Tuning a nanobody against a phage connector protein

The target is a phage gp6-like head-tail connector protein: MATTADQVLSDIKSYLHITWQDENTDKNLTGFINRGMARLQKTAGASLDFTVEDLPRELLFDYVRYANSQALEMFEKNFESELVSLHIEYQANSVDNSGGETTP

The starting binder is a nanobody: EVQLVESGGGVVQPGGSLRLSCAASGFTISDYTMYWYRQAAGIERELIAAIVRDGTTHYVDSVKGRFTISRDNSENTMYLQMNSLRAEDTGLYYCARKRGPTGPFYSRDDLIWGQGTLVTVSS

Predicted structure:
């Protein structure tokens, strides 16, 4: 099953030091989380589990941190090496060609 | 305008070495993350090495310690030094460029490719 934003929202709020309850904040962060998960899965070429303490989760949390600060272009620049690592690591661990990549 | 031209492939014995070159034109090689992929017969292309714009290098486990990616900005050329070659290293080797210097990094389908150079490791 794919990771949902609800599974990581509380931990992301803790990471960002957000201690208040606010529906608009939760809505905005949920949007960033969903966009971040989609963005990172495109790089990996497959579904990722963002609930495991590993590189995908680390990148998601930082994606949301940068998005929340309106600095998302700096995320792509500052984490370029980690994004390459994500691609390499997932490529090496992929379930081979049964997944989403269509070859002609 | 943008072109990537691989060279240096050939036939070599197990344990041998080859140095592949990827000559770039139409852009400055140091402005982009660059990749080496390989494709064995009947298999999808796989990323084997990358050099990020800041010079940081990455390798898959199967080539770590044997292959070295590098670039020479004065010649606008990327290299792959391949040592201790094995039969399973046989395949077409491609260099590739990230689509944009600052854009998102997507999968291999979003890269700009060279034509490939053949490496054959045979006894």
């Amino acid at each position: 099953m794919a990771t949902t934003a609800d599974q990581v929202l509380s931990d992301i709020k803790s990471y960002l030091h957000i201690t208040w309850q606010d529906e608009n904040t939760d809505k905005n962060l949920t949007g960033f989380i969903n966009r971040g998960m989609a963005r990172l899965q495109k790089t990996a070429g497959a579904s990722l589990d963002f609930t495991v303490e590993d590189l995908p989760r680390e990148l998601l949390f930082d994606y949301v941190r940068y998005a929340n600060s309106q600095a998302l272009e700096m995320f792509e620049k500052n984490f370029e090496s980690e994004l390459v690592s994500l691609h390499i690591e997932y490529q090496a661990n992929s379930v081979d060609n049964s997944g989403g990549e269509t070859t002609p | 305008e943008v072109q990537l031209v691989e060279s240096g492939g050939g036939v070599v014995q197990p344990g041998g070495s080859l140095r592949l070159s990827c000559a770039a034109s139409g852009f400055t090689i140091s402005d982009y993350t660059m990749y080496w992929y390989r494709q064995a017969a009947g298999i999808e292309r796989e990323l084997i090495a990358a050099i990020v714009r800041d010079g940081t290098t990455h390798y898959v486990d199967s080539v770590k310690g044997r292959f070295t990616i590098s670039r020479d900005n004065s010649e606008n050329t990327m290299y792959l030094q391949m040592n201790s070659l094995r039969a399973e290293d046989t395949g077409l080797y491609y260099c590739a460029r990230k689509r944009g210097p600052t854009g998102p990094f997507y999968s291999r389908d979003d890269l700009i490719w060279g034509q490939g150079t053949l490496v054959t490791v045979s006894s």

The site lies on target helices and runs from Arg39, Lys42 and Thr43, across a largely nonpolar patch of Leu83, Val84, His87 and Ile88, to Glu76, Glu80 and Ser81. The nanobody meets it with its three binding loops, CDR1 to CDR3, and part of its framework. Numbering is sequential along each chain. All structures and binding effects here are computed, and none is measured.

What happens with Thr33Leu in CDR1 and Asp109Arg in CDR3? The variant is predicted to bind more weakly than the start. Leucine cannot make Thr33's hydrogen bond to the target's Glu80, while Asp109 has no stable contact to lose. No reliable pose emerges, so blaming that bond is an inference.

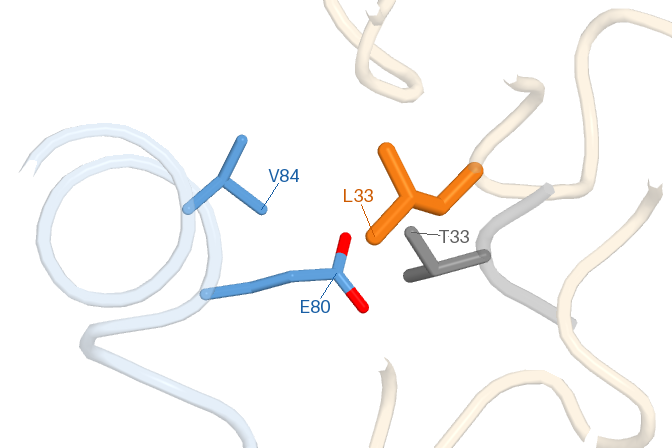
Thr33Leu near target Glu80 and Val84, with the old side chain gray, the new one orange and target residues blue. These views use one predicted model apiece and draw its polar contacts as dashes; only those that persist from model to model count as bonds in the text.

How about Tyr59Glu in CDR2 with Ser107Phe in CDR3? Predicted binding is about the same. Position 59 gives up a glancing touch on the target's Ile88, and the previously unengaged position 107 settles against its His87. The starting design remains the current lead.

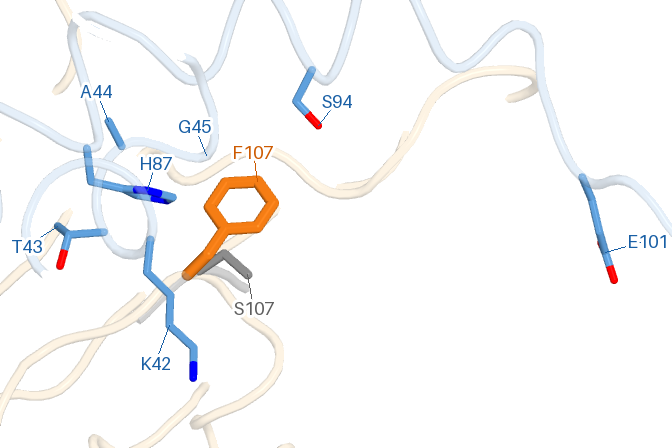
Ser107Phe with target residues including Lys42, Thr43 and His87.

What if Thr33Leu is paired with His58Tyr in CDR2? This variant is expected to bind far more weakly and cannot be placed with confidence. His58 hydrogen bonds to the target's Ser81 and Ser85 and rests against Val84 and Ile88. The longer tyrosine may not fit that arrangement, and Thr33's hydroxyl is gone too.

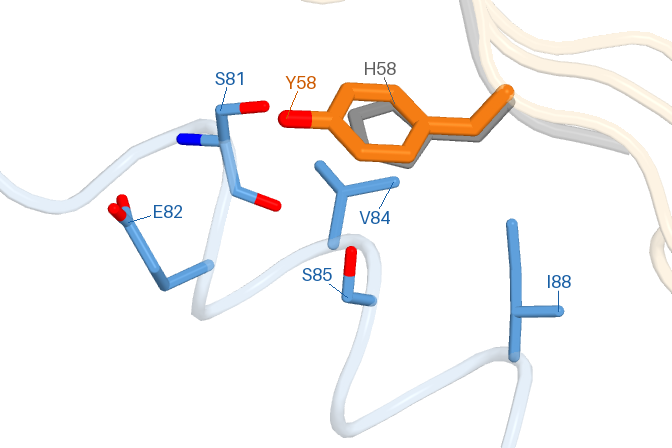
His58Tyr laid onto the earlier pose, near target Ser81, Val84, Ser85 and Ile88.

What do Phe105Val and Ser107Arg do in CDR3? They are predicted to weaken binding. Phe105 leans on the target's His87 while its backbone bonds to Arg39 and Thr43, whereas Ser107 has no lasting partner. The new pose is too uncertain to show what survives.

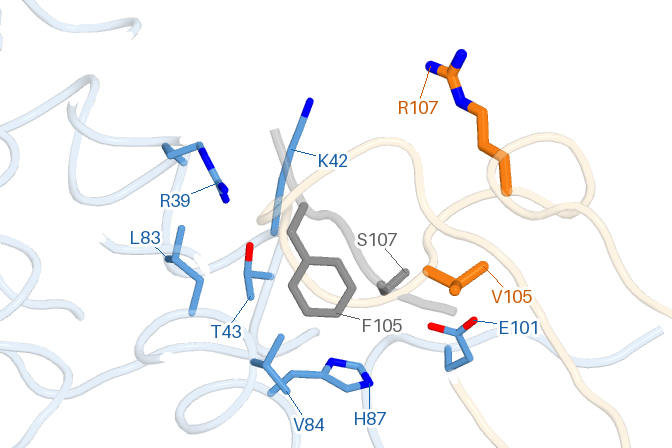
Phe105Val and Ser107Arg laid onto the earlier pose, near target Arg39, Thr43 and His87.

And Gly103Arg with Phe105Leu? Computed binding is essentially unchanged, and neither mutation is kept. Position 103 stays unengaged. Leu105 retains the backbone bond to the target's Thr43 but loses Arg39 and His87, which suggests that the aromatic ring is dispensable.

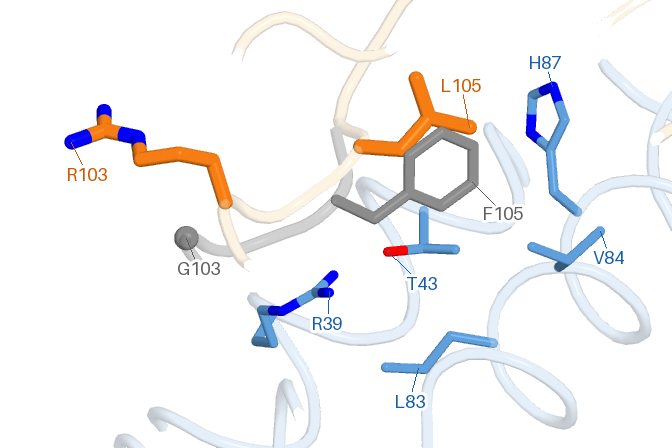
Phe105Leu and Gly103Arg with target Arg39, Thr43 and His87.

How do Thr33Ile, Val52Ala and His58Phe fare together? The variant is predicted to bind much more weakly, with no dependable pose. It removes side chains that hydrogen bond to the target's Glu80, Ser81 and Ser85, and trims the valine lying against Glu80 and Ser81. Any of these could matter.

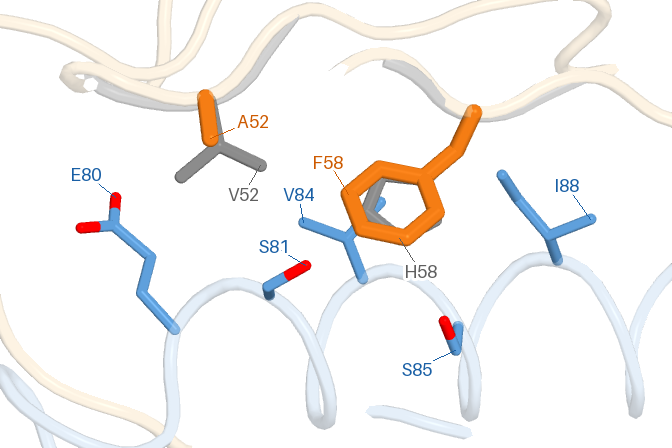
His58Phe and Val52Ala laid onto the earlier pose, near target Glu80, Ser81 and Ser85.

What about Gly103Ala with Phe105Glu? This variant is predicted to bind more tightly and becomes the current lead. Ala103 now brushes the target's Glu76, and the binder's Thr102 gains contact with target Glu73 and Lys77. Yet Glu105 only grazes Arg39 and Thr43, binder Lys98 loses its salt bridge to Glu80, and Val52 leaves Ser81. The loop may sit better, but the contacts do not clearly explain the gain.

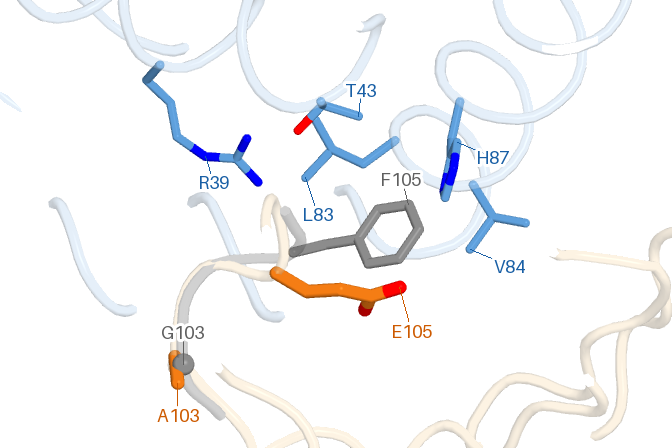
Phe105Glu and Gly103Ala with target Arg39, Thr43 and His87.

Where do Pro101Ile and Glu105His take the design? Toward weaker predicted binding, with no trustworthy pose. The old residues touch the target only lightly, Pro101 at Glu80 and Glu105 at Arg39 and Thr43. Losing proline's stiffness, or a negative charge near Arg39, could be responsible.

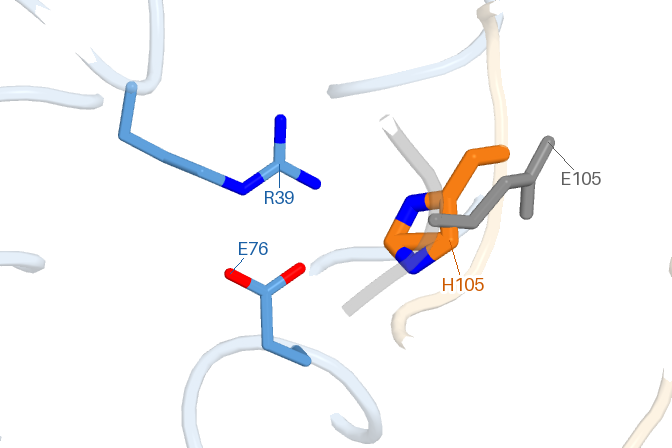
Glu105His with target Arg39 and Glu76.

What follows from Arg53Thr, Tyr106Phe and Ser107Ala? The variant is expected to bind more tightly, and all three mutations carry forward. Thr53 replaces a salt bridge to the target's Glu80 with a hydrogen bond, keeps the backbone bond, and removes a positive charge beside target Lys77. Without its hydroxyl, the ring at 106 moves from the target's Arg39 and Lys42 to Thr43, Leu83, Val84 and His87, a greasier setting that suits phenylalanine. Position 107 stays out of contact, and no mutation can be credited alone.

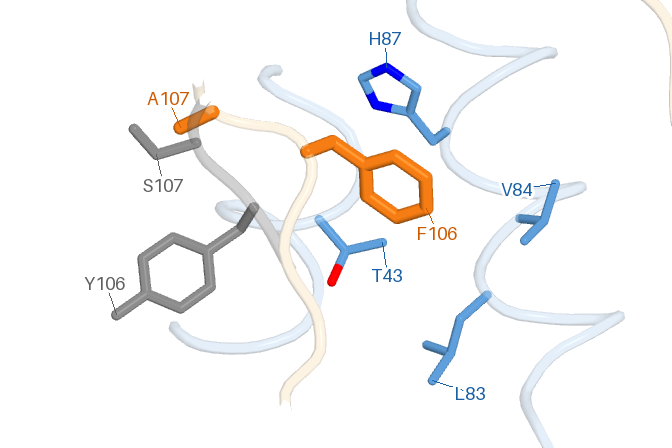
Tyr106Phe and Ser107Ala, with the old binder laid onto the new pose, near target Thr43, Leu83, Val84 and His87.

How does Thr33Phe with Thr102Ser compare? Modelled binding is far weaker. Phe33 presses on the target's Glu80 and Val84, which threonine only skims, so the ring may crowd that spot. Ser102 loses target Glu73 and most of its hold on Glu76, although the binder's Ala103 gains contact there.

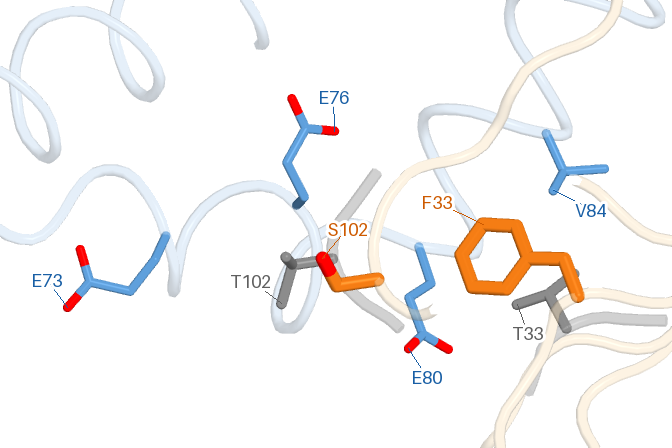
Thr33Phe and Thr102Ser with target Glu73, Glu76, Glu80 and Val84.

What of Phe106Tyr with Asp110Ala? The pair is predicted to bind more weakly. Tyr106 leaves the nonpolar patch for the target's Lys42, and alanine cannot maintain Asp110's salt bridge to that lysine. Either loss could contribute.

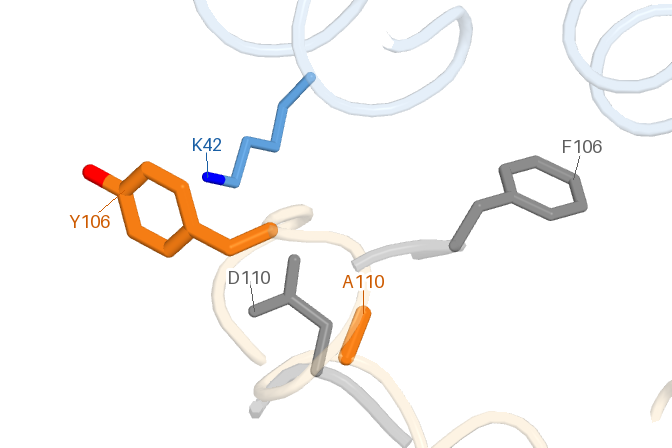
Phe106Tyr and Asp110Ala, with the old binder laid onto the new pose, near target Lys42.

Suppose His58Phe, Pro101Lys and Phe106Tyr come together? Predicted binding falls sharply, and the pose is unresolved. Phenylalanine cannot supply His58's hydrogen bond to the target's Ser81. Pro101's light touch on Glu80 and Phe106's seat on the nonpolar patch are also at stake, so the cause stays open.

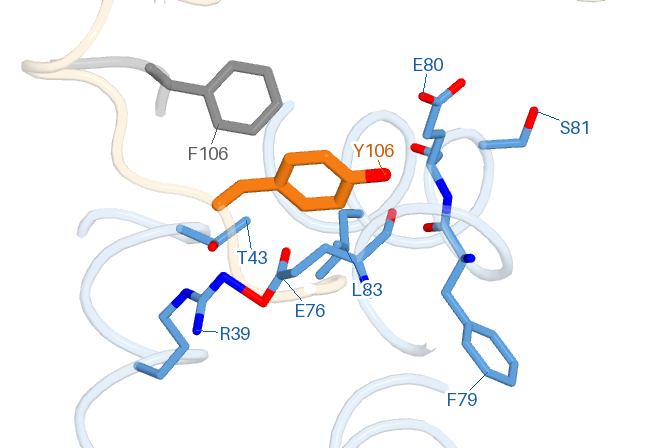
Phe106Tyr laid onto the earlier pose, near target Arg39, Thr43 and Leu83.

What do Thr56Met and His58Ile do in CDR2? The variant is computed to bind far more weakly. Position 56 just skims the target's Ser81 either way. Ile58 covers Ser81, Val84 and Ile88 but lacks histidine's hydrogen bond, and the binder's Phe106 slips off target Leu83. Nonpolar contact alone seems a poor substitute at 58.

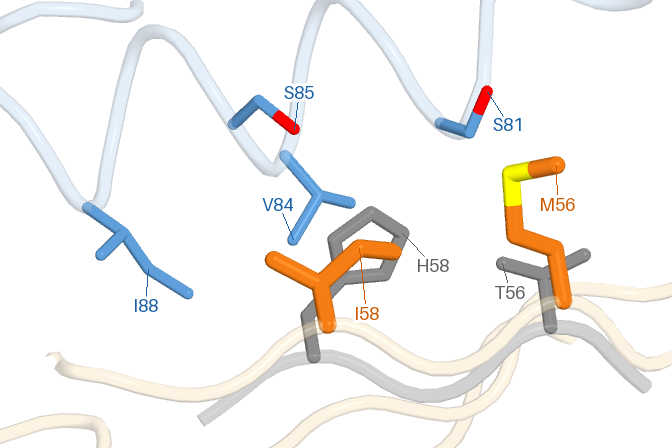
His58Ile and Thr56Met with target Ser81, Val84, Ser85 and Ile88.

How does CDR3 take Thr102Gly, Pro104Glu and Arg108Asn? Binding is predicted to weaken. Gly102 gives up most of threonine's contact with the target's Glu73 and Glu76. Glu104 gains backbone bonds to target Arg39 and Thr43, but puts a negative charge near Glu76, where proline rests in the current lead. Position 108 stays clear of the target. Repulsion and a floppier loop may outweigh the new bonds.

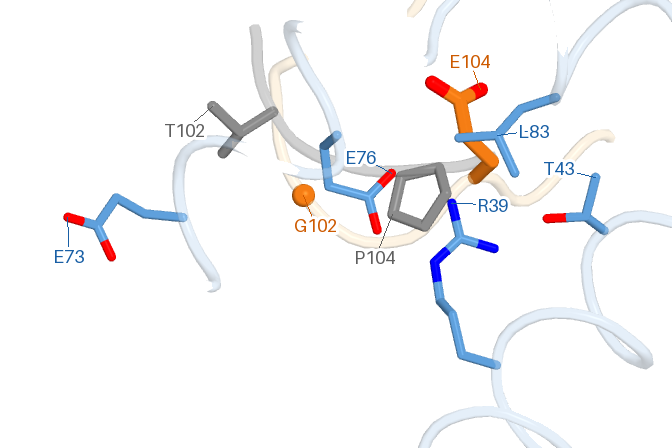
Pro104Glu and Thr102Gly with target Arg39, Thr43, Glu73 and Glu76.

And Thr33Val with Arg108Ser? This variant is predicted to bind more tightly and takes over as the current lead. Valine, about the size of threonine, turns a faint touch on the target's Glu80 into firmer contact. Ser108 makes no stable contact, but the binder's Glu105 gains a salt bridge to target Arg39, while Phe106 loses Leu83. Either mutation may be behind the gain.

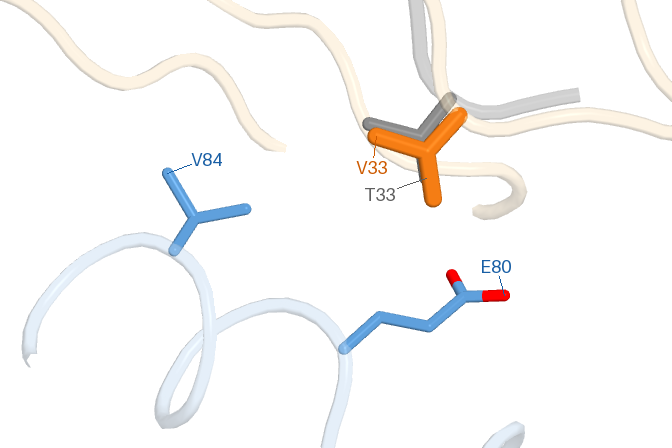
Thr33Val with target Glu80 and Val84.

What comes of Thr53Gln, Asp54Gly and Tyr59Met? The expected result is much weaker binding. Gln53 keeps threonine's kinds of contact with the target's Glu80, position 54 stays unengaged, and Met59 loses only a brush with target Ile88. The bridge from binder Glu105 to Arg39 disappears, but the local contacts hardly explain so large a drop.

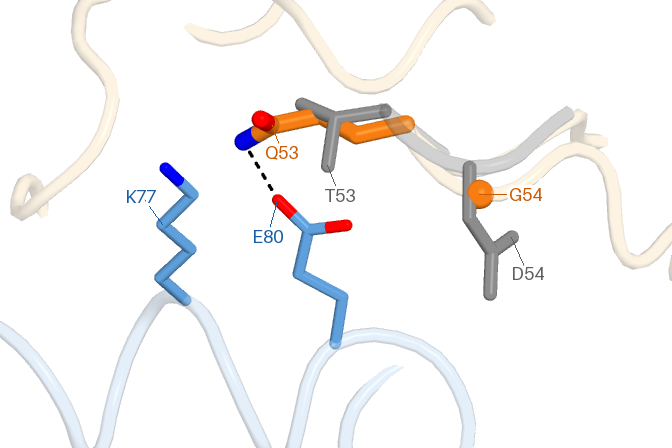
Thr53Gln and Asp54Gly with target Lys77 and Glu80.

What happens when Phe106Tyr joins Asp110Val? Predicted binding holds about level, and the current lead stays. The ring again moves to the target's Arg39 and Lys42, and position 110 loses a slight touch on Lys42. The pose shifts, breaking Glu105's salt bridge but bringing binder Val52 against target Ser81 and Val84 and bonding His58 to Ser81's backbone. These gains may offset the losses.

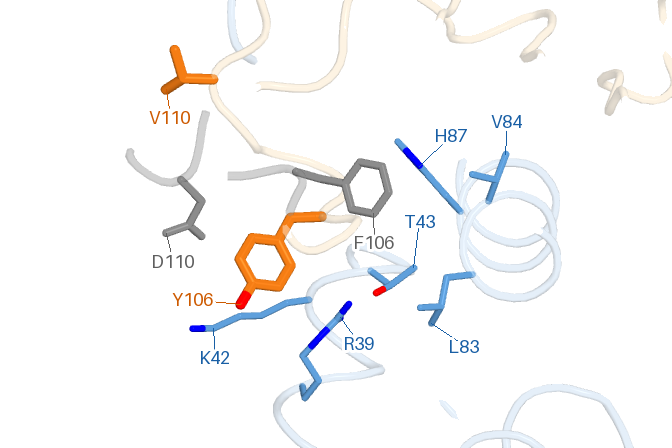
Phe106Tyr and Asp110Val with target Arg39, Lys42, Val84 and His87.

How about Thr53Lys, Thr102Tyr and Phe106Asn? The variant is modelled to bind more weakly. Lys53 forms a salt bridge with the target's Glu80, but Tyr102 loses a light contact with Glu76, and the small, polar Asn106 abandons the nonpolar patch for Lys42. The shifted pose adds hydrogen bonds to target Ser85 and Thr43 while breaking the salt bridge to Arg39, apparently a poor trade.

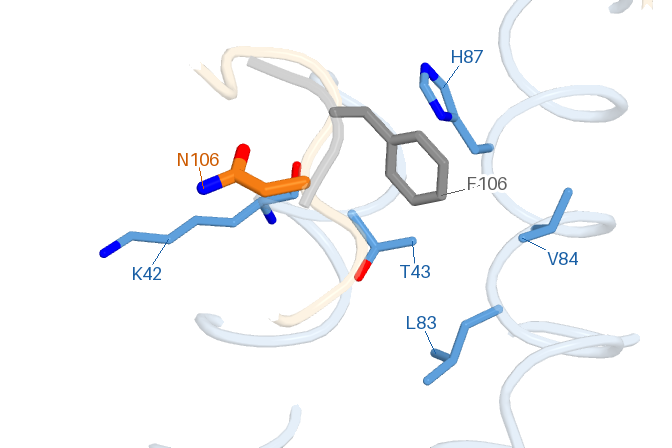
Phe106Asn with target Lys42, Thr43, Val84 and His87.

The best design overall carries Thr33Val, Arg53Thr, Gly103Ala, Phe105Glu, Tyr106Phe, Ser107Ala and Arg108Ser. It is predicted to bind far more tightly than the start, with moderate confidence in the modelled interface. Its sequence is: EVQLVESGGGVVQPGGSLRLSCAASGFTISDYVMYWYRQAAGIERELIAAIVTDGTTHYVDSVKGRFTISRDNSENTMYLQMNSLRAEDTGLYYCARKRGPTAPEFASDDLIWGQGTLVTVSS

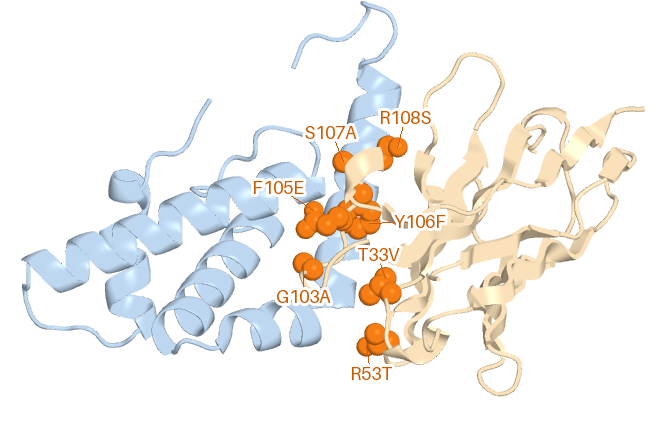
The whole final complex, with the target pale blue, the binder pale orange and side chains that differ from the start as orange spheres.

For this target, the predictions favor compact binder side chains around its Glu80: valines at 33 and 52, and a hydrogen-bonding threonine at 53. They favor histidine at 58, which both bonds to the target's Ser81 and covers Val84. In CDR3 they favor phenylalanine at 106 against target Thr43, Val84 and His87, glutamate at 105 opposite Arg39, and alanine at 103 beside Glu76. The binder's Leu47, Ala50 and Val60, never varied, add nonpolar contact along the target's Val84, His87 and Ile88.

The predictions argue against replacing His58 or putting leucine, isoleucine or phenylalanine at 33, since every such variant loses ground. They also suggest avoiding like charges beside the target's Glu76 and Lys77, and polar groups at 106, though tyrosine is tolerated in one shifted pose. Because the mutations always arrive in groups, these preferences are inferred from patterns across variants.